The surface covered by this nanobody is mostly loops, bordered by parts of helices and a strand. It belongs to a glutaredoxin domain-containing protein from Candidatus Yanofskybacteria, and it offers both hydrophobic side chains to pack against and backbone groups for hydrogen bonding.

Target sequence: MPYLSMIRIYTTPVCAYCKMAKEYFKSKDLQYEEIALVGNPDAQQLVMSKAGMVAAPIIEINGRFVVGFNREEINKALG

Starting nanobody: EVQLVESGGGVVQPGGSLRLSCAASGFTIRNYAMYWYRQAAGIERELIASITKGGITDYVDSVKGRFTISRDNSENTMYLQMNSLRAEDTGLYYCASDREYNGFVRLRSYDYWGQGTLVTVSS

The two are predicted to dock like this:
């Protein structure tokens, strides 16, 4: 049995790519934590430091940060 | 020069419908994410609907099932179909656009805004 991947999705309200990313993980039966960027300066600072920009979505998989809903990069991070 | 111009606002009774248009000039919307905001008197603007350049949409809960955002790149225009209108939908409706990147939009990076079109829902 593989260990659970740690997945966090950093989102904003009314974000179509955020919705797509969440649907993608649900379709693969992968659990994720959703973290709002609006009103969350700690999350904004983290994604700026790790990903180089504050954008939505930002997808963290086992400590690797992927900017945007990029299936190729997400799948690489999932391993 | 570069403009977004909203139209289609008006006075309508509760339960009625309106279709808003957002026509772009001076640039093409093809590579832009497009947004609708609304602003009631004395309140900050609320983002209510978004559409990616590829046509993927999202909505705030208060308008889901009643409002439909769409785009027509050949007409360089975005639309908001508003059905089952309620008094709380009254406000000034703005469109906005931002350059869309590979599956993301930068926070607080809107390139263009319109002047707004007024929607009044009253009996």
């Amino acid at each position: 049995m593989p260990y659970l991947s740690m997945i966090r999705i950093y989102t904003t309200p009314v974000c179509a790519y955020c919705k797509m990313a969440k649907e993608y993980f649900k379709s693969k039966d992968l659990q994720y934590e959703e973290i709002a960027l609006v009103g969350n300066p700690d999350a904004q600072q983290l994604v700026m430091s790790k990903a180089g920009m504050v954008a939505a979505p930002i997808i963290e998989i086992n400590g690797r940060f992927v900017v945007g809903f990029n299936r190729e990069e997400i799948n690489k991070a999932l391993g | 020069e570069v403009q977004l111009v909203e139209s289609g606002g008006g006075v309508v009774q509760p339960g009625g419908s309106l279709r808003l248009s957002c026509a772009a000039s001076g640039f093409t919307i093809r590579n832009y994410a497009m947004y609708w905001y609304r602003q009631a008197a004395g309140i900050e603007r609320e983002l209510i609907a978004s559409i990616t350049k590829g046509g993927i949409t999202d909505y705030v809960d208060s308008v889901k099932g009643r409002f439909t955002i769409s785009r027509d790149n050949s007409e360089n225009t975005m639309y908001l179909q508003m059905n089952s209108l309620r008094a709380e939908d009254t406000g000034l409706y703005y469109c906005a656009s931002d350059r869309e990147y590979n599956g993301f939009v930068r926070l607080r990076s809107y390139d263009y805004w319109g002047q707004g079109t007024l929607v009044t829902v009253s009996s």

Residues are numbered sequentially along each chain, with no antibody numbering scheme. At the start, the binder's CDR2 loop covers the target from V14 to M20, while CDR3 reaches target T12, Y17, M53 to A56 and V67 to F69.

All structures and binding outcomes here are computational estimates, and none has been measured. Each candidate mutates the best binder so far, called the reference, and is compared with it.

## Candidate 1: I56L and D58N

In CDR2, I56 rests on target A16 and M20, while D58 lies along target V14 to A16 and hydrogen-bonds to the C15 backbone. What do the conservative mutations I56L and D58N do?

Result: Predicted affinity decreases. N58 keeps the aspartate's contacts, but L56 trades target A16 for Y17. Binder T57 also loses its backbone hydrogen bond to target K19, and binder L107 leaves target T12. Either the altered shape or the lost charge could be responsible.

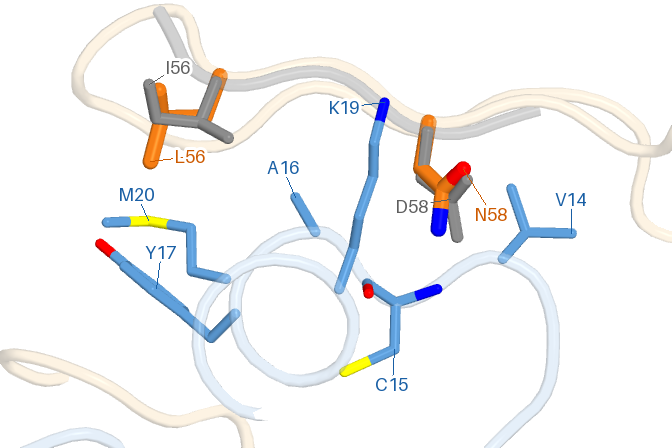
I56L and D58N beside target V14 to Y17, K19 and M20, with old side chains gray, new ones orange and target residues blue. Each close-up shows one of several predicted models, with close polar atoms joined by dashes; only those that persist from model to model count as bonds in the text.

## Candidate 2: S50T and G103Y

S50 in CDR2 touches target V14 and hydrogen-bonds to its backbone, while G103 in CDR3 pairs backbone to backbone with target F69. How does the binder fare with S50T and G103Y?

Result: Predicted affinity is essentially unchanged, and the reference stays. T50 still touches target V14 but loses the hydrogen bond. Y103 keeps its backbone pairing and adds packing against target Y17 and F69. A gain may offset a loss, or both may matter little.

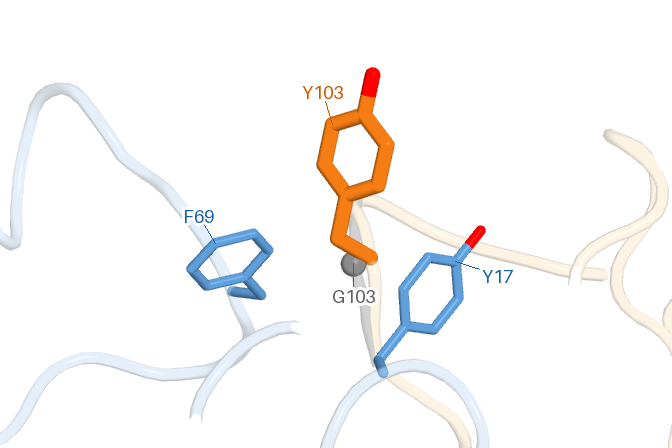
G103Y with target Y17 and F69.

## Candidate 3: E100D

E100 in CDR3 lies against target Y17 and hydrogen-bonds to it. What happens when E100D shortens the side chain by one carbon?

Result: Predicted affinity increases greatly, making this the new reference. D100 keeps both interactions, and the backbone of binder G103 gains its own hydrogen bond to target Y17. The shorter acid probably lets the loop settle more closely around the tyrosine, whose hydroxyl can both donate and accept hydrogen bonds.

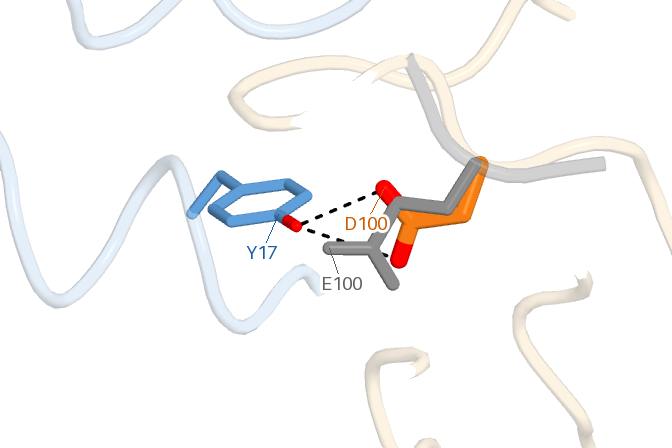
E100D with target Y17.

## Candidate 4: T52Y and G103F

T52 in CDR2 touches target Y17, and the backbone of binder G103 now bonds to target Y17 and F69. How do two aromatic rings, T52Y and G103F, affect the fit?

Result: There is a large decrease in predicted affinity. Y52 bonds to the target's V14 backbone and touches A16 and Y17. F103 packs along target G68 to N70, keeping the F69 bond but losing the one to Y17. Binder S50 also loses target V14, and binder I56 loses target A16, so the rings may make their contacts by displacing better ones.

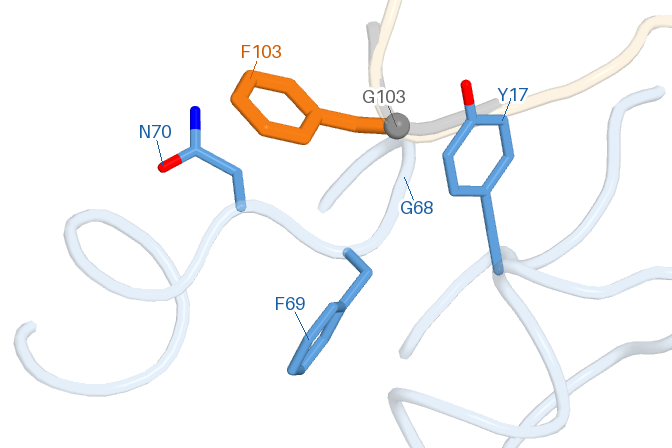
G103F with target Y17, G68, F69 and N70.

## Candidate 5: S50R and D58K

Binder S50 and D58 hydrogen-bond to the target backbone at V14 and C15, respectively. What follows when S50R and D58K put long, positive side chains there?

Result: Predicted affinity decreases sharply. The complex cannot be modelled reliably, so the new contacts are unknown. Crowding where short polar groups meet the target backbone is one plausible cause.

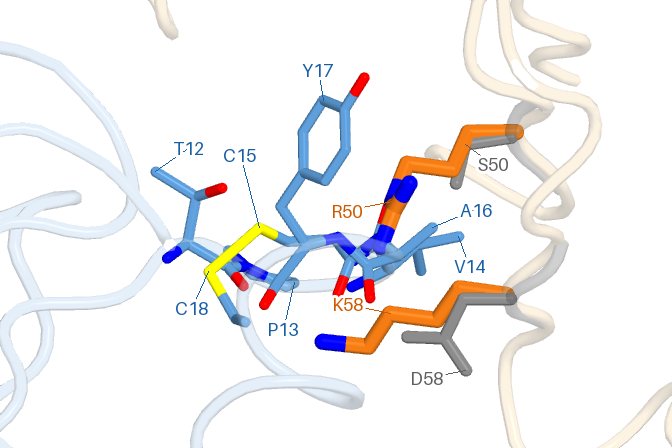
S50R and D58K laid onto the earlier design's pose, near target T12 to C18.

## Candidate 6: D100E and R108I

Binder D100 holds target Y17, whereas R108, further along CDR3, has no stable partner on the target. What is the effect of D100E with R108I?

Result: A large decrease in predicted affinity follows. E100 still holds target Y17, but binder G103 loses its bond to that residue, and I108 finds no lasting contact. Binder S50 lets go of target V14. New packing by binder V60 on target V14 and binder L107 on target A55 apparently cannot compensate.

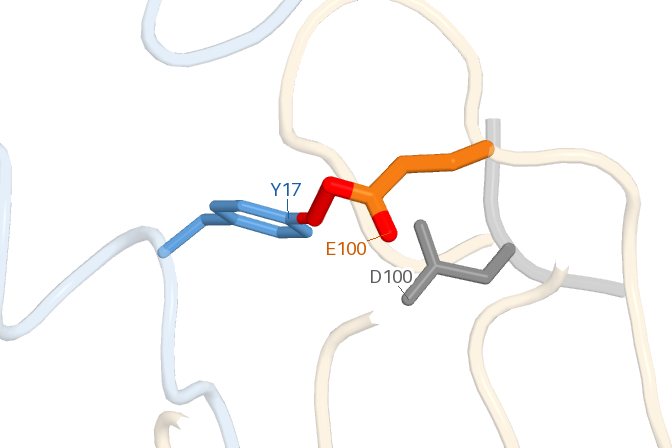
D100E with target Y17.

## Candidate 7: R30S and R106L

R30 in CDR1 makes no consistent contact with the target, and R106 in CDR3 only grazes target V54 and A55. What comes of replacing both arginines, with R30S and R106L?

Result: Predicted affinity increases, and both mutations join the reference. L106 packs against target M53, while S30 remains unengaged. Leucine suits methionine's nonpolar side chain and is the likelier contributor, although neither mutation is tested alone.

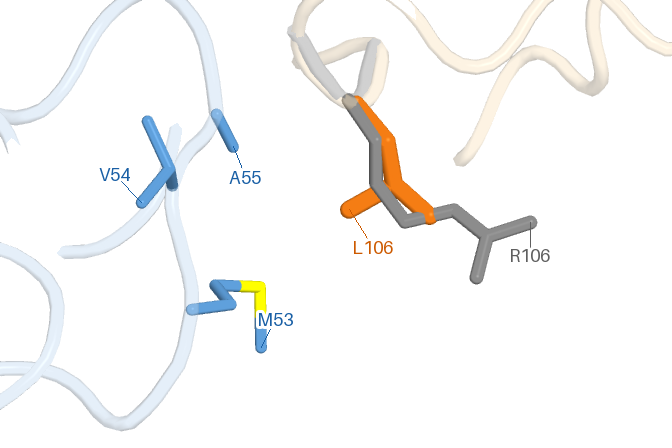
R106L with target M53, V54 and A55.

## Candidate 8: N102Y and F104L

In CDR3, N102 brushes target Y17, and F104 sits among target M53, A55, V67 and G68. What if N102Y adds a ring while F104L removes one?

Result: Predicted affinity decreases greatly, and no trustworthy binding arrangement emerges. Leucine may fill the hydrophobic patch less well than phenylalanine, but the new tyrosine could also disturb the loop.

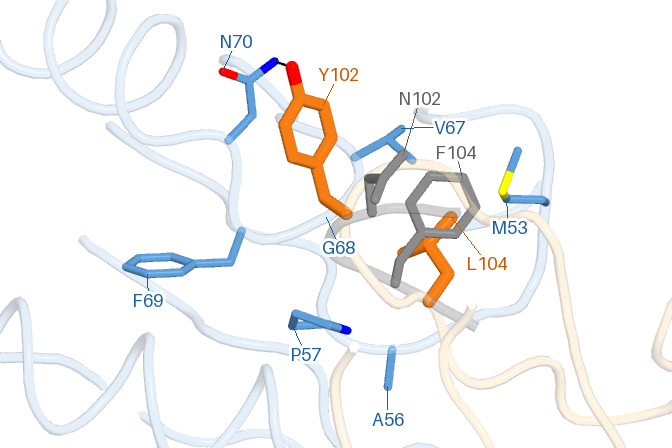
N102Y and F104L near target M53, A56, P57 and V67 to N70.

## Candidate 9: G103I

Binder G103 reaches target Y17 and F69 through backbone hydrogen bonds. How does it respond to the single mutation G103I?

Result: The decrease in predicted affinity is large, and the binder's placement becomes uncertain. Isoleucine branches right beside the backbone, which may prevent a loop shape that glycine adopts easily. Size alone seems insufficient as an explanation, since tyrosine is tolerated in candidate 2.

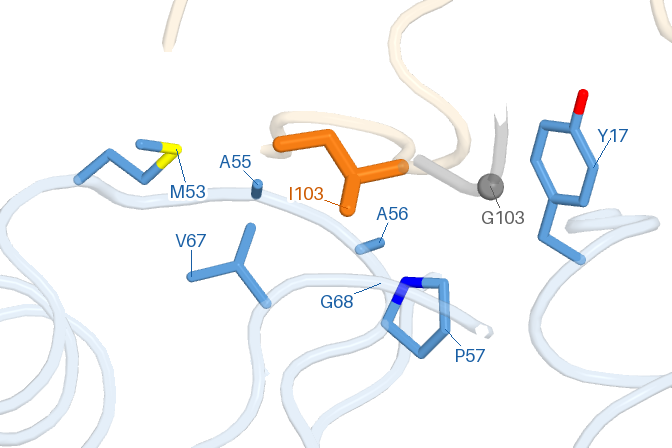
G103I laid onto the earlier design's pose, near target Y17, M53, A55 to P57, V67 and G68.

## Candidate 10: G103L and L107T

Besides the bonds from G103 to target Y17 and F69, CDR3 uses L107 to touch target Q44 and V54 and pair with the V54 backbone. What do G103L and L107T change?

Result: Predicted affinity decreases steeply. L103 touches target A55 but loses both hydrogen bonds, and binder N102 bonds to those partners instead. T107 only skims target V54, binder F104 loses target M53, and binder S50 loses target V14. The loop appears to shift along the target, and either mutation could drive that.

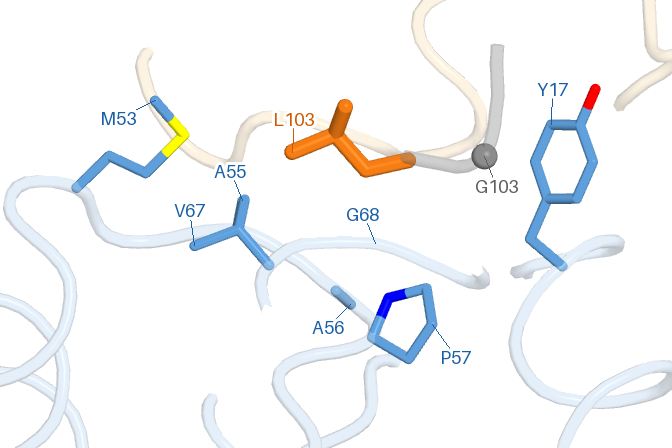
G103L with target Y17, M53, A55 to P57, V67 and G68.

## Candidate 11: D100E

Binder D100 packs against target Y17 and hydrogen-bonds to it. What does D100E do alone, now that the reference carries S30 and L106?

Result: Predicted affinity decreases greatly. E100 retains those contacts, yet the bond from binder G103 to target Y17 disappears. This mirrors candidate 3 and supports the idea that the acid's length positions the nearby backbone.

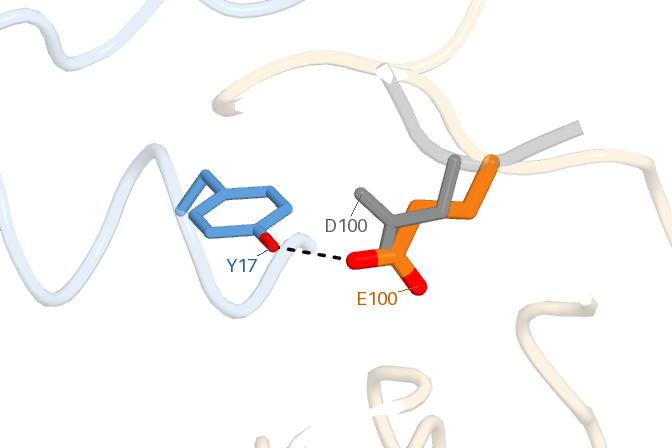
D100E beside target Y17.

## Candidate 12: D100E and L106R

Binder D100 engages target Y17, and binder L106 leans on target M53. What happens when D100E and L106R restore both starting residues?

Result: This brings a large decrease in predicted affinity. Binder G103 again loses its bond to target Y17, and R106 makes only glancing contact with target M53 to A55. Because D100E is so costly alone, the arginine's share is unclear.

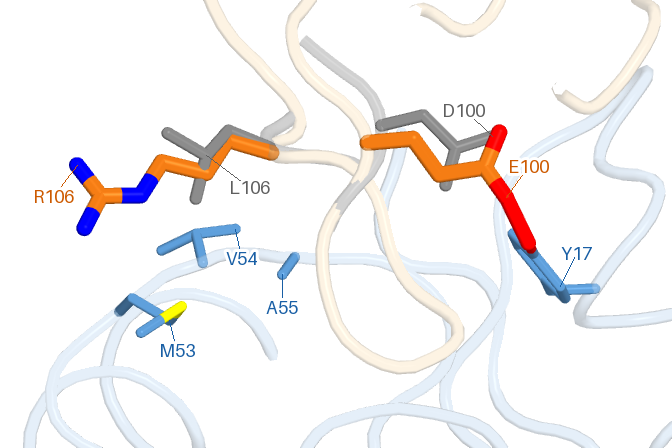
D100E and L106R with target Y17 and M53 to A55.

## Candidate 13: D58N and D100E

Binder D58 bonds to the target's C15 backbone, and binder D100 to target Y17. Where does changing both aspartates, with D58N and D100E, lead?

Result: Predicted affinity decreases sharply, with no dependable model of the contacts. D100E could account for much of this. D58N also appears in candidate 1, but its own effect is not isolated in either case.

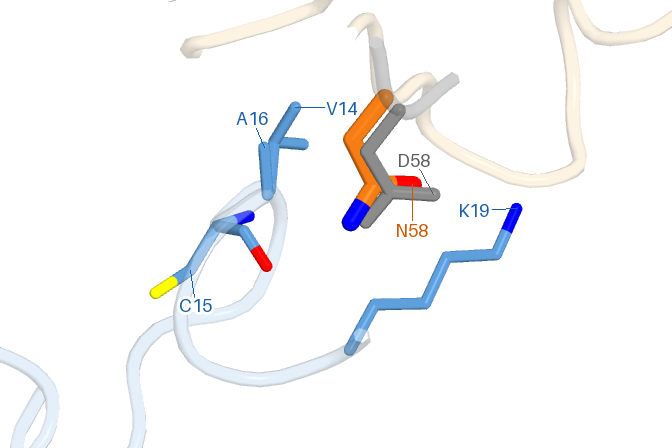
D58N with target V14, C15, A16 and K19.

## Candidate 14: D98A and R108D

Neither D98 nor R108 in CDR3 keeps steady contact with the target. Do D98A and R108D make a difference?

Result: Predicted affinity increases, and the pair is carried into the reference. Neither new residue engages the target, so contacts do not explain the gain. An indirect effect on loop shape or charge is possible.

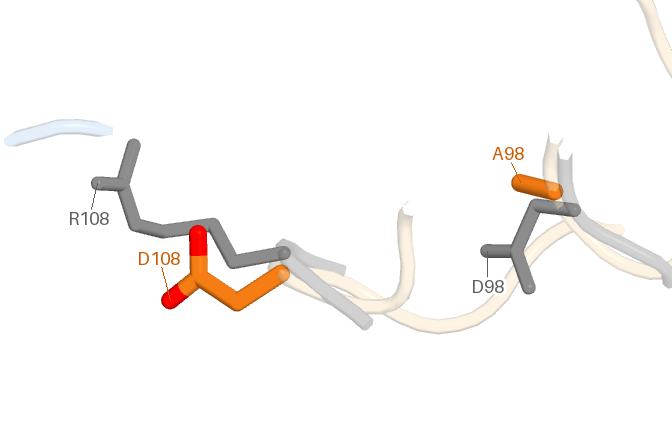
D98A and R108D, with no target residue close enough to be drawn.

## Candidate 15: Y35I and T52L

Y35 in CDR1 has no regular target partner, while T52 in CDR2 rests on target Y17. How do the aliphatic replacements Y35I and T52L fare?

Result: Predicted affinity decreases by a wide margin. L52 touches target A16 as well as Y17, I35 stays unengaged, and binder S50 loses its hold on target V14. The same loss accompanies T52Y, suggesting that bulk at position 52 displaces CDR2, though both candidates carry a second mutation.

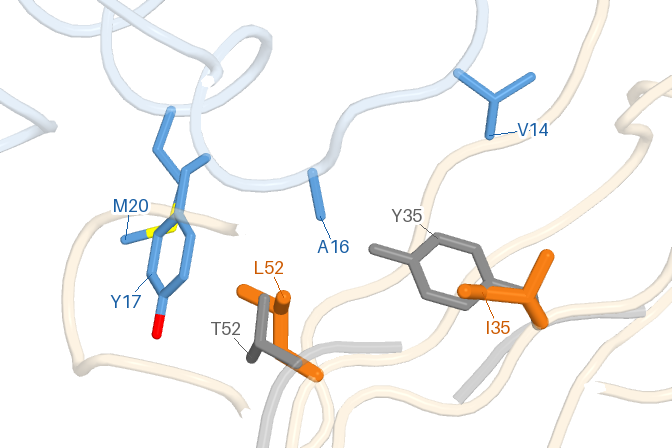
Y35I and T52L with target V14, A16, Y17 and M20.

## Candidate 16: D100E and L106R

Binder D100 and L106 still meet target Y17 and M53, respectively. How do D100E and L106R behave with A98 and D108 in the reference?

Result: Predicted affinity decreases, though less severely than in candidate 12. R106 gives up target M53 and only grazes V54 and A55, while binder L107 picks up target T12. Once more binder G103 loses its bond to target Y17, a likely part of the cost.

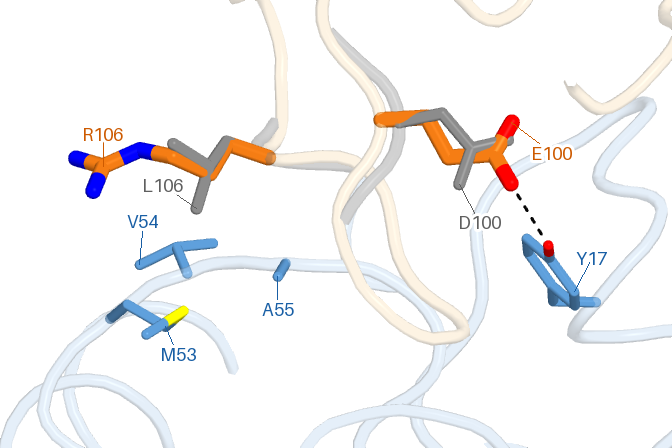
D100E and L106R near target Y17, M53, V54 and A55.

## Candidate 17: S50N and F104M

Binder S50 bonds to the target's V14 backbone, and binder F104 spans target M53, A55, V67 and G68. What do S50N and F104M bring?

Result: Predicted affinity decreases. N50 still touches target V14 but bonds to the A16 backbone instead, and M104 keeps the patch except for target M53. A flexible methionine may cover this surface less fully than a ring, although the moved hydrogen bond could also matter.

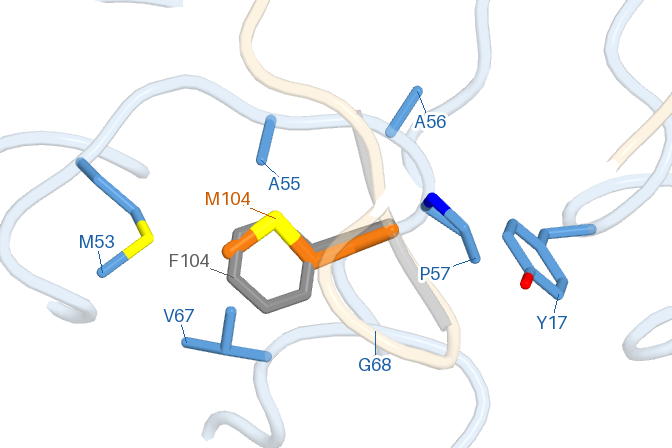
F104M with target Y17, M53, A55 to P57, V67 and G68.

## What this target wants

The best design overall is candidate 14, which carries R30S, D98A, E100D, R106L and R108D. Its interface is modelled with confidence, and its predicted affinity is far above that of the start.

Final nanobody: EVQLVESGGGVVQPGGSLRLSCAASGFTISNYAMYWYRQAAGIERELIASITKGGITDYVDSVKGRFTISRDNSENTMYLQMNSLRAEDTGLYYCASARDYNGFVLLDSYDYWGQGTLVTVSS

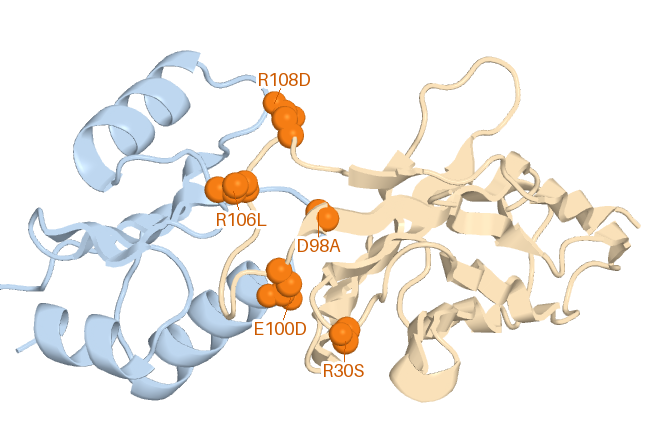
The final complex, with the target pale blue, the binder pale orange and side chains that differ from the start as orange spheres.

The predictions favor a CDR3 whose backbone pairs with the target's, joining binder G103, V105 and L107 to target F69, A56 and V54, respectively. The clearest side-chain preference is aspartate over glutamate at binder position 100, which goes with an extra bond from G103 to target Y17. Glycine is the safest choice at 103: isoleucine is strongly disfavored, and tyrosine is tolerated in the one pairing tried.

The other preferences rest on paired mutations and are less certain. Binder F104, L106 and L107 supply hydrophobic cover around target M53 to A55, with an aromatic ring favored at 104. In CDR2, the predictions favor small polar residues at 50 and 52, isoleucine at 56 and aspartate at 58, fitted against target V14 to M20. Outside the contact surface they favor binder S30, A98 and D108, for reasons the contacts do not reveal. They argue against bulk at binder position 52, long positive side chains at 50 and 58, and changes that gain packing at the expense of CDR3's backbone hydrogen bonds.